The target is a bacterial ParE-like toxin domain-containing protein.

Target sequence: MISHTTDRFRKALKELPDHIQHQAKVAFELWKKNPYHPSLRFKQIHSSKPIYSVRIGRGYRAIGVQEDEVMIWFWIGSHADYDKLITQI

Starting nanobody, numbered sequentially along the chain rather than by an antibody scheme: QVQLQESGGGLVQSGGSLRLSCAASRNISDFYATGWYRQAPGNQRELVASITAGGFKRYVDSVKGRFTISRDIAENTVYLQMNSLNPEDTAVYYCKGSEIEGIDVPYYWGKGTQVTVSS

Modelled complex:
């Protein structure tokens, strides 16, 4: 599984506290080794489309879309913002 | 509304070549992936080739070494170069564009272009 990020994702990540940026790096390295590690809470968040989320530390999540063997991470934000957005899809 | 328009299909002899084009009504750099699918009569639509925004290309095994996907951002067009065609490549070829909109990922399809390979 190959992991890419969008420009929007990288910009959003840089605006987060430094410790969250570090936790995101740790989470993505773990995801590459074992995407089903319990701490990641890796799960599909759309009923039919290949849209997934992972946990970043205690209060953040990231969202990606899978295209074949490539995961494209395109969103990161607080769990509160995440909860608001997923009710809209 | 995003529109995708395929062209370049037609009738060709076995062993020949065709180049398909897919013109987009929106900047193709806005798609996280674009690709080509095909559907022969009585079959399901299947992936032929795809290319991500980062340039990662994928091909179904039956076309590897014969087909090449590419993009021209300046012309806002995705191409499929098809070489060494055989009758099993006969199908309607569809262009697909995949976009990110908020946290949704809408898909767009062209109307298709017929490719017929005679023996």
């Amino acid at each position: 599984m190959i992991s890419h990020t969008t420009d929007r994702f990288r910009k959003a990540l840089k605006e987060l506290p430094d410790h969250i940026q570090h936790q995101a790096k740790v989470a993505f390295e773990l995801w590459k080794k074992n995407p089903y590690h319990p701490s990641l809470r890796f799960k599909q968040i759309h009923s039919s489309k290949p849209i997934y989320s992972v946990r970043i530390g205690r209060g953040y999540r990231a969202i990606g879309v899978q295209e074949d063997e490539v995961m494209i991470w395109f969103w990161i934000g607080s769990h509160a913002d995440y909860d608001k957005l997923i009710t809209q899809i | 509304q995003v529109q995708l328009q395929e062209s370049g299909g037609g009738l060709v002899q076995s062993g020949g070549s065709l180049r398909l084009s897919c013109a987009a009504s929106r900047n193709i750099s806005d798609f996280y992936a674009t690709g080509w699918y095909r559907q022969a009569p009585g079959n399901q639509r299947e992936l032929v080739a795809s290319i991500t925004a980062g340039g990662f290309k994928r091909y179904v095994d039956s076309v590897k070494g014969r087909f090449t996907i590419s993009r021209d951002i300046a012309e806002n067009t995705v191409y499929l170069q098809m070489n060494s065609l055989n009758p099993e490549d006969t199908a309607v070829y569809y262009c697909k564009g995949s976009e990110i909109e908020g946290i949704d990922v809408p898909y767009y399809w062209g109307k298709g272009t017929q490719v017929t390979v005679s023996s």

All structures and effects on binding described here are computed predictions, not laboratory measurements.

The first mutant is Thr52Val, in CDR2, where the threonine has no persistent contact with the target. It is predicted to strengthen binding and becomes the template, the design on which further mutations are made. Val52 packs against target Glu67, Val70 and Ile72. Replacing a hydroxyl with a methyl keeps the shape and probably suits this largely nonpolar strand surface.

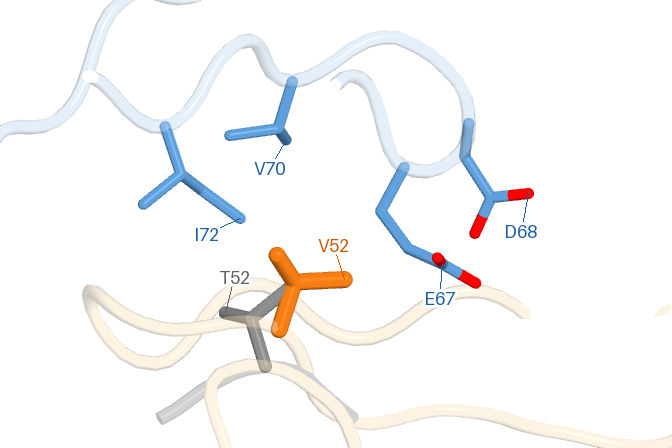
Thr52Val beside target Glu67, Asp68, Val70 and Ile72, with the old side chain gray, the new one orange and target residues blue. Each close-up shows one of several predicted models, with close polar atoms joined by dashes; the text follows the consensus of the predictions, so the two can differ.

Phe56Ala removes a CDR2 ring that rests on target Ile2 and Val70. The mutant ranks lower and is dropped. Ala56 only grazes target His4, and a methyl is presumably too small to cover the same hydrophobic patch.

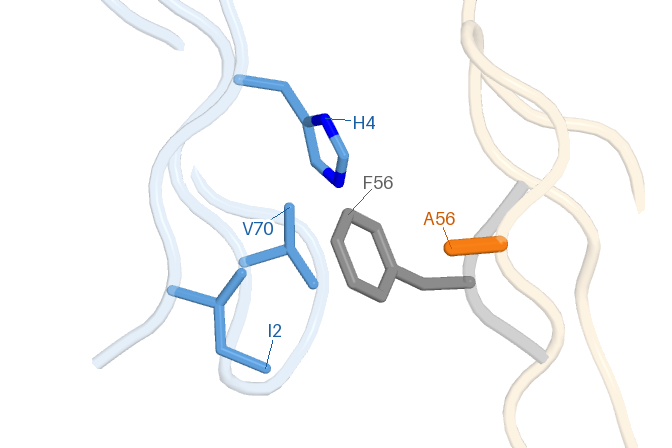
Phe56Ala with target Ile2, His4 and Val70.

Pro106Ala changes a CDR3 residue that just brushes target Lys49. This is a better predicted binder and becomes the template. Ala106 makes no lasting contact, but binder Lys96 gains a salt bridge to target Glu67. The benefit may be indirect, with the loop settling differently once the proline's backbone constraint is gone.

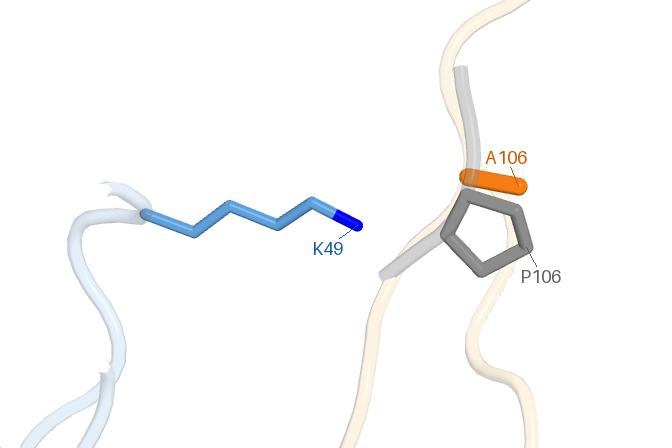
Pro106Ala with target Lys49.

In Ser98Arg + Tyr107Trp, both in CDR3, the original serine hydrogen-bonds to target Glu67 and the tyrosine lightly touches target Pro50, Val65 and Glu67. The pair is predicted to impair binding severely and is discarded. Arg98 packs against Glu67 and forms a salt bridge with it, while Trp107 finds no steady partner. Salt bridges from binder Lys96 to Glu67 and binder Arg58 to target Glu69 disappear. Arginine may displace Lys96, though this mutant cannot separate the two mutations.

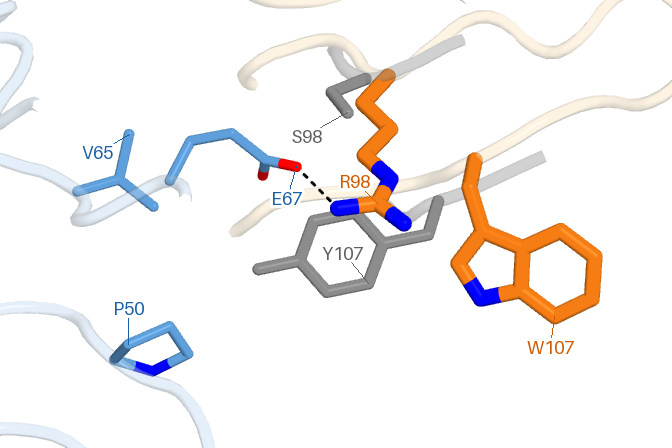
Ser98Arg + Tyr107Trp with target Pro50, Val65 and Glu67.

Arg58His + Tyr107Trp combines the same tyrosine replacement with a change in CDR2, where Arg58 hydrogen-bonds to the backbone of target Asp68 and pairs with target Glu69. It ranks higher, and both mutations enter the template. His58 packs on target Ile2 and Val70 and hydrogen-bonds to target His4, while Trp107 lies against target Lys49 and Pro50. Ring packing plausibly outweighs the lost salt bridge, but neither mutation can be credited alone. Since tryptophan is acceptable here, Arg98 becomes the likelier cause of the previous drop.

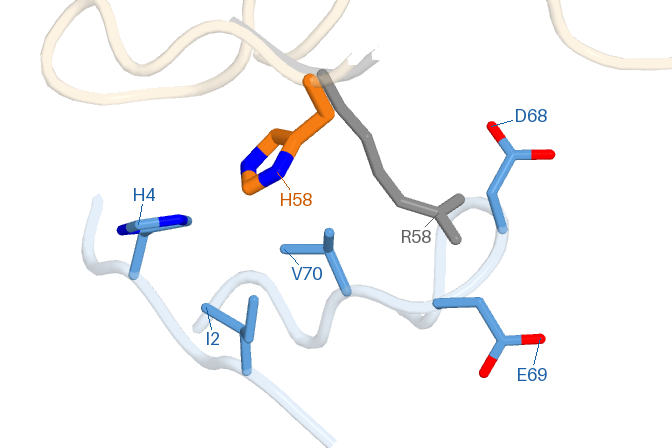
Arg58His with target Ile2, His4, Asp68, Glu69 and Val70.

Trp107Ile replaces the indole lying on target Lys49 and Pro50. Binding is predicted to weaken, so tryptophan stays. Ile107 makes only glancing contact with target Glu67, suggesting that a short branched chain lacks the reach and flat face needed to cover that loop.

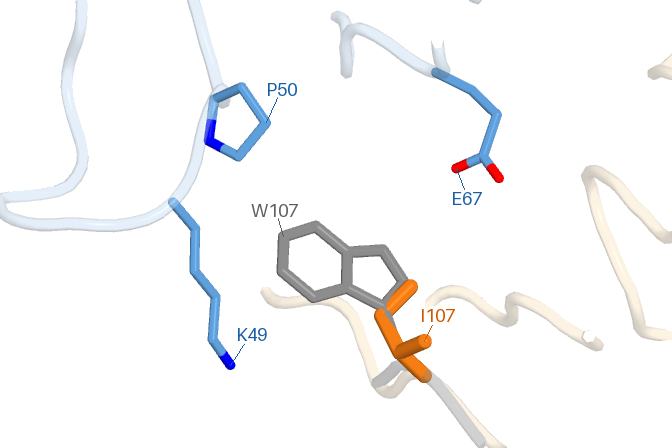
Trp107Ile with target Lys49, Pro50 and Glu67.

Val52Ile + Ile103Trp enlarges two hydrophobic residues. In the template, Val52 touches target His4 and Ile72, and Ile103 of CDR3 nestles among target Ile63, Phe74, Trp75, Leu85, Ile86 and Ile89. The mutant is a much poorer predicted binder and is set aside. Ile52 keeps the valine's partners, but Trp103 retains only Trp75 and Leu85. Binder His58 loses its contacts, and a new backbone hydrogen bond from binder Gly102 to target Arg8 does not compensate. The indole probably cannot fit the pocket between strand and helix, although Ile52 may contribute too.

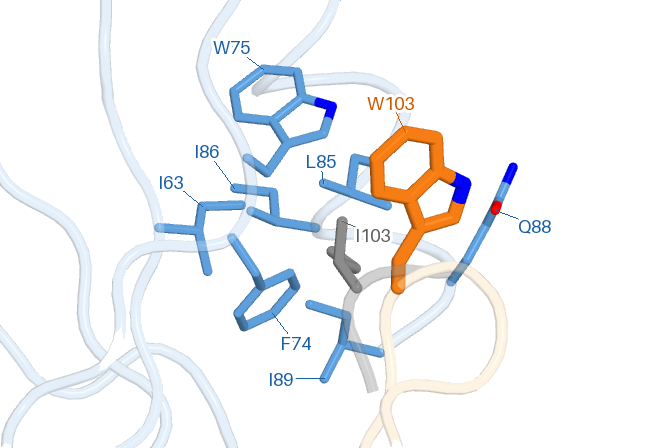
Ile103Trp with target Ile63, Phe74, Trp75, Leu85, Ile86, Gln88 and Ile89.

Phe56Leu + Asp104Phe alters the ring now resting on target His4 and the CDR3 aspartate that forms a salt bridge with target Lys49. It ranks far lower, leaving the template unchanged. Leu56 still meets His4, whereas Phe104 merely skims target Gln88, and neighboring binder Ile103 loses target Ile63, Trp75 and Ile86. Removing the charge pair may loosen the loop that seats Ile103, though the leucine's share is unknown.

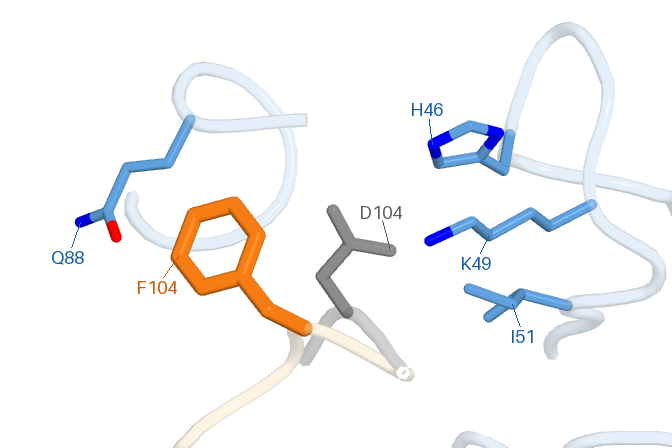
Asp104Phe with target His46, Lys49, Ile51 and Gln88.

Val105Phe changes a CDR3 residue that packs on target Ile51 and Val65 and makes a backbone hydrogen bond to target Lys49. It is predicted to weaken binding greatly and is not kept. Phe105 touches target Lys49, Pro50, Ile51 and Val65, but the hydrogen bond is gone. Binder Ile103 also loses target Ile63 and Ile86, and binder Trp107 leaves Lys49. The larger ring seems to gain its own contacts by pushing the loop out of place.

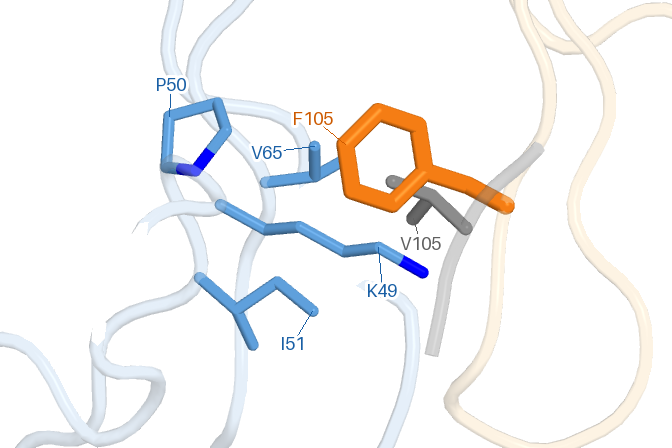
Val105Phe with target Lys49, Pro50, Ile51 and Val65.

Val52Ser + Ile100Leu replaces the valine on target His4 and Ile72 and a CDR3 isoleucine on target Phe74. A much lower rank follows, and the template stands. Leu100 still packs on Phe74, but Ser52 has no stable contact. Binder Ala33, Ala53 and His58 lose packing on target Glu67, Thr6 and Ile2 respectively, although binder Asp104 gains some on target Lys49. Serine is the likelier culprit, since threonine, also polar, made no steady contact here either.

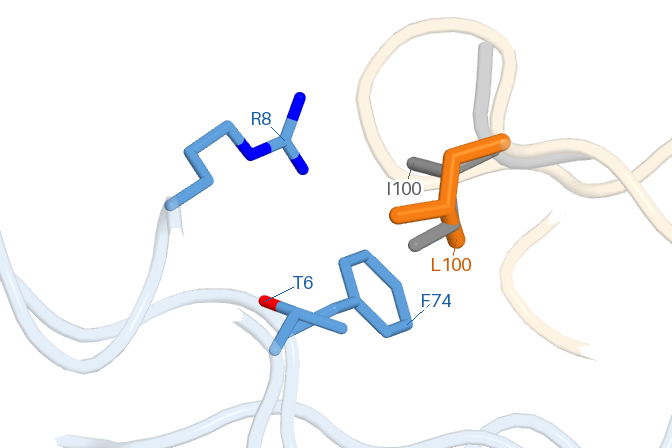
Ile100Leu with target Thr6, Arg8 and Phe74.

Phe56Leu + His58Tyr changes the CDR2 residues around target His4: Phe56 packs on it, and His58 hydrogen-bonds to it while touching target Ile2 and Val70. This is a poorer predicted binder and is dropped. Both new residues keep the packing partners, but Tyr58 lacks the hydrogen bond, and binder Ala53 leaves target Thr6. Tyrosine's polar group may be wrongly placed for His4, or leucine may cover it less well. The milder drop than with Phe56Leu + Asp104Phe suggests that Phe104 did real damage there.

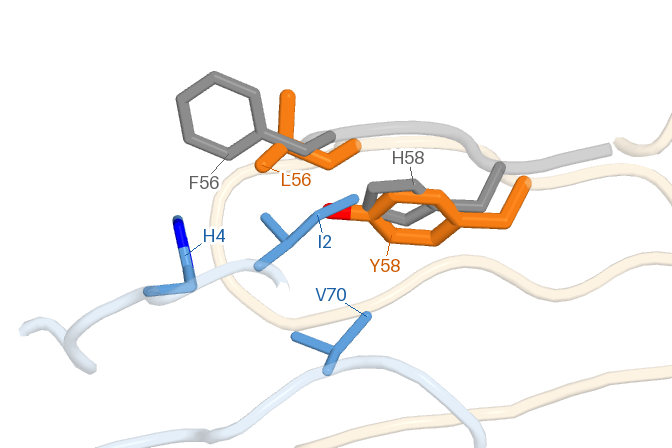
Phe56Leu + His58Tyr with target Ile2, His4 and Val70.

In Tyr32Trp + Phe56Ile, the original CDR1 tyrosine packs on target Val65, Glu67 and Ile72 and hydrogen-bonds to Glu67, while Phe56 lies on target His4. The combination is predicted to impair binding heavily and is not adopted. The new residues keep those packing partners, but the hydrogen bond vanishes and binder Ala33 loses Glu67. Tyrosine's hydroxyl may be what matters, though the missing ring at position 56 could share the blame.

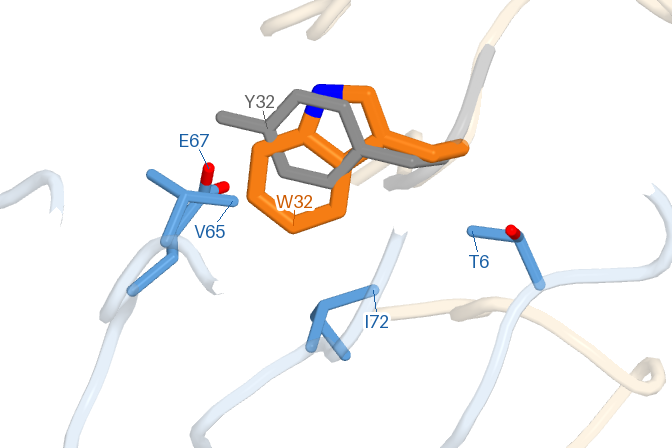
Tyr32Trp with target Thr6, Val65, Glu67 and Ile72.

Ser98Arg + Trp107Met replaces the serine bonded to target Glu67 and the tryptophan on target Lys49 and Pro50. The mutant ranks far below the template and is discarded. Arg98 again forms a salt bridge with Glu67, and Met107 has no persistent contact. Binder Tyr32 loses its hydrogen bond to Glu67, binder Tyr37 leaves target Asp68, and binder His58 leaves target Ile2, while binder Asp104 gains packing on Lys49. Arginine plausibly crowds the groups around Glu67, with the loss of the indole adding to the cost.

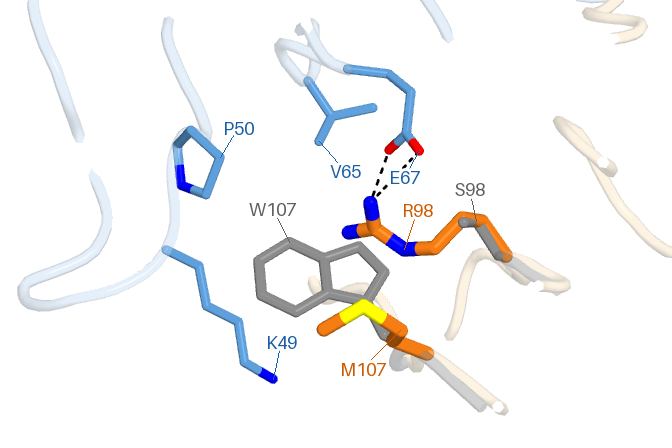
Ser98Arg + Trp107Met with target Lys49, Pro50, Val65 and Glu67.

Val52Pro puts proline where valine contacts target His4 and Ile72. Predicted binding weakens sharply, so valine remains. Pro52 scarcely reaches His4, binder His58 loses target Ile2 and its hydrogen bond to His4, and binder Trp107 loses target Lys49. Proline lacks a backbone NH and restricts the chain, so it may distort CDR2.

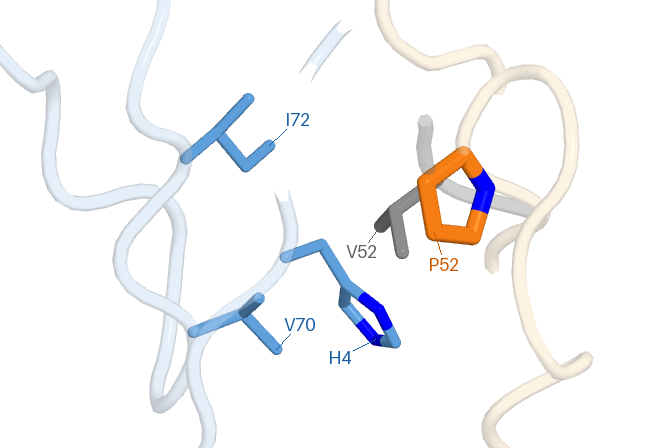
Val52Pro with target His4, Val70 and Ile72.

Lys96Arg changes the CDR3 residue that forms a salt bridge with target Glu67. It ranks lower and is not carried forward. Arg96 makes the same salt bridge, so the contacts do not explain the difference.

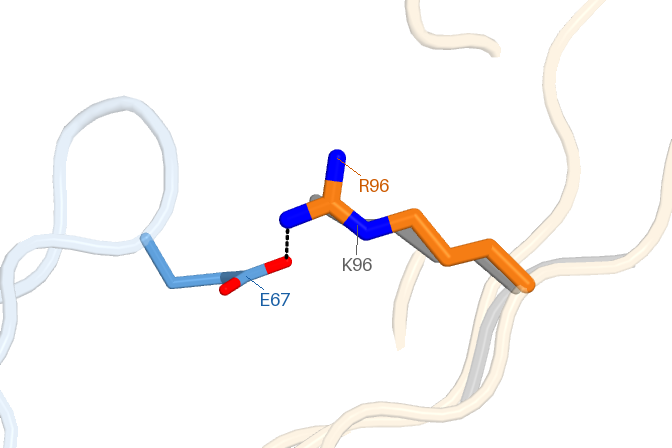
Lys96Arg with target Glu67.

Ile103Thr alters the residue seated among target Ile63, Phe74, Trp75, Leu85, Ile86 and Ile89. The result is a far poorer predicted binder, and isoleucine is retained. Thr103 touches only Leu85, and binder Trp107 loses target Lys49. A smaller, polar side chain probably leaves this hydrophobic pocket underfilled.

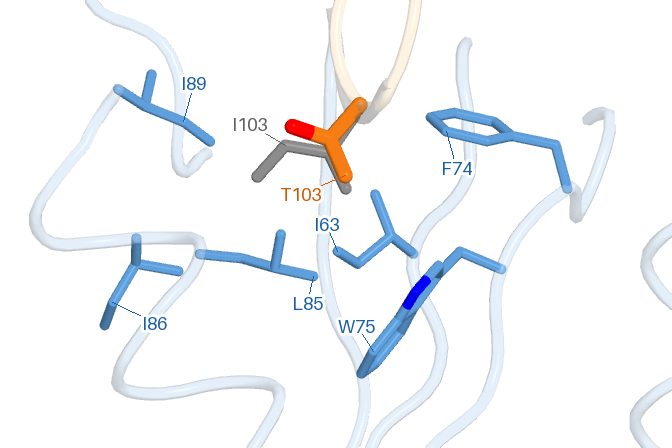
Ile103Thr with target Ile63, Phe74, Trp75, Leu85, Ile86 and Ile89.

The best design overall is Thr52Val + Arg58His + Pro106Ala + Tyr107Trp. It ranks far higher than the starting nanobody, and its interface is predicted with confidence.

Final sequence: QVQLQESGGGLVQSGGSLRLSCAASRNISDFYATGWYRQAPGNQRELVASIVAGGFKHYVDSVKGRFTISRDIAENTVYLQMNSLNPEDTAVYYCKGSEIEGIDVAWYWGKGTQVTVSS

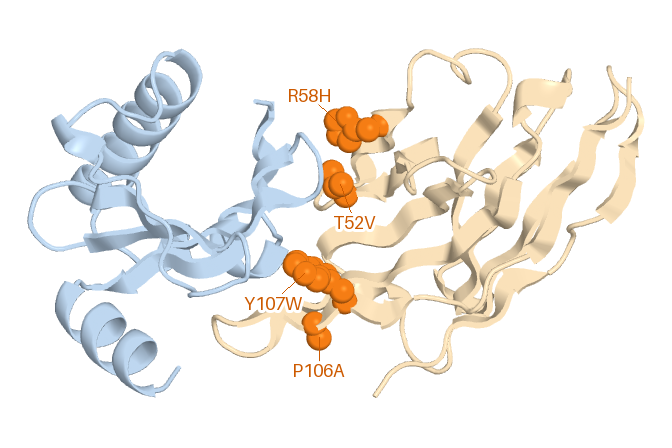
The final complex, with the target pale blue, the binder pale orange and side chains that differ from the start shown as orange spheres.

The predictions favor a binder that fills the target's hydrophobic pocket around Ile63, Phe74, Trp75 and Leu85 with a medium aliphatic side chain, Ile103, with binder Ile100 alongside on Phe74. Around target Lys49, Pro50 and Ile51, they favor an acid at binder position 104, a compact valine at 105 that permits the backbone hydrogen bond, alanine over proline at 106 and a broad aromatic ring at 107.

On the target strands carrying Ile2, His4, Val70 and Ile72, the preferred binder residues are the small nonpolar Val52, the aromatic Phe56 and His58, a ring that can also hydrogen-bond. Target Glu67 is best served by binder Tyr32, Lys96 and the small Ser98, while framework Tyr37 and Leu47 meet target Asp68.

The predictions disfavor bulky rings at binder positions 103 to 105, a small polar residue at 103, polar residues or proline at 52, loss of the rings at 56 and 107, and arginine at 96 or 98, although several of these were seen only in paired mutations. A new contact or salt bridge appears to be of little use if it unseats those around it.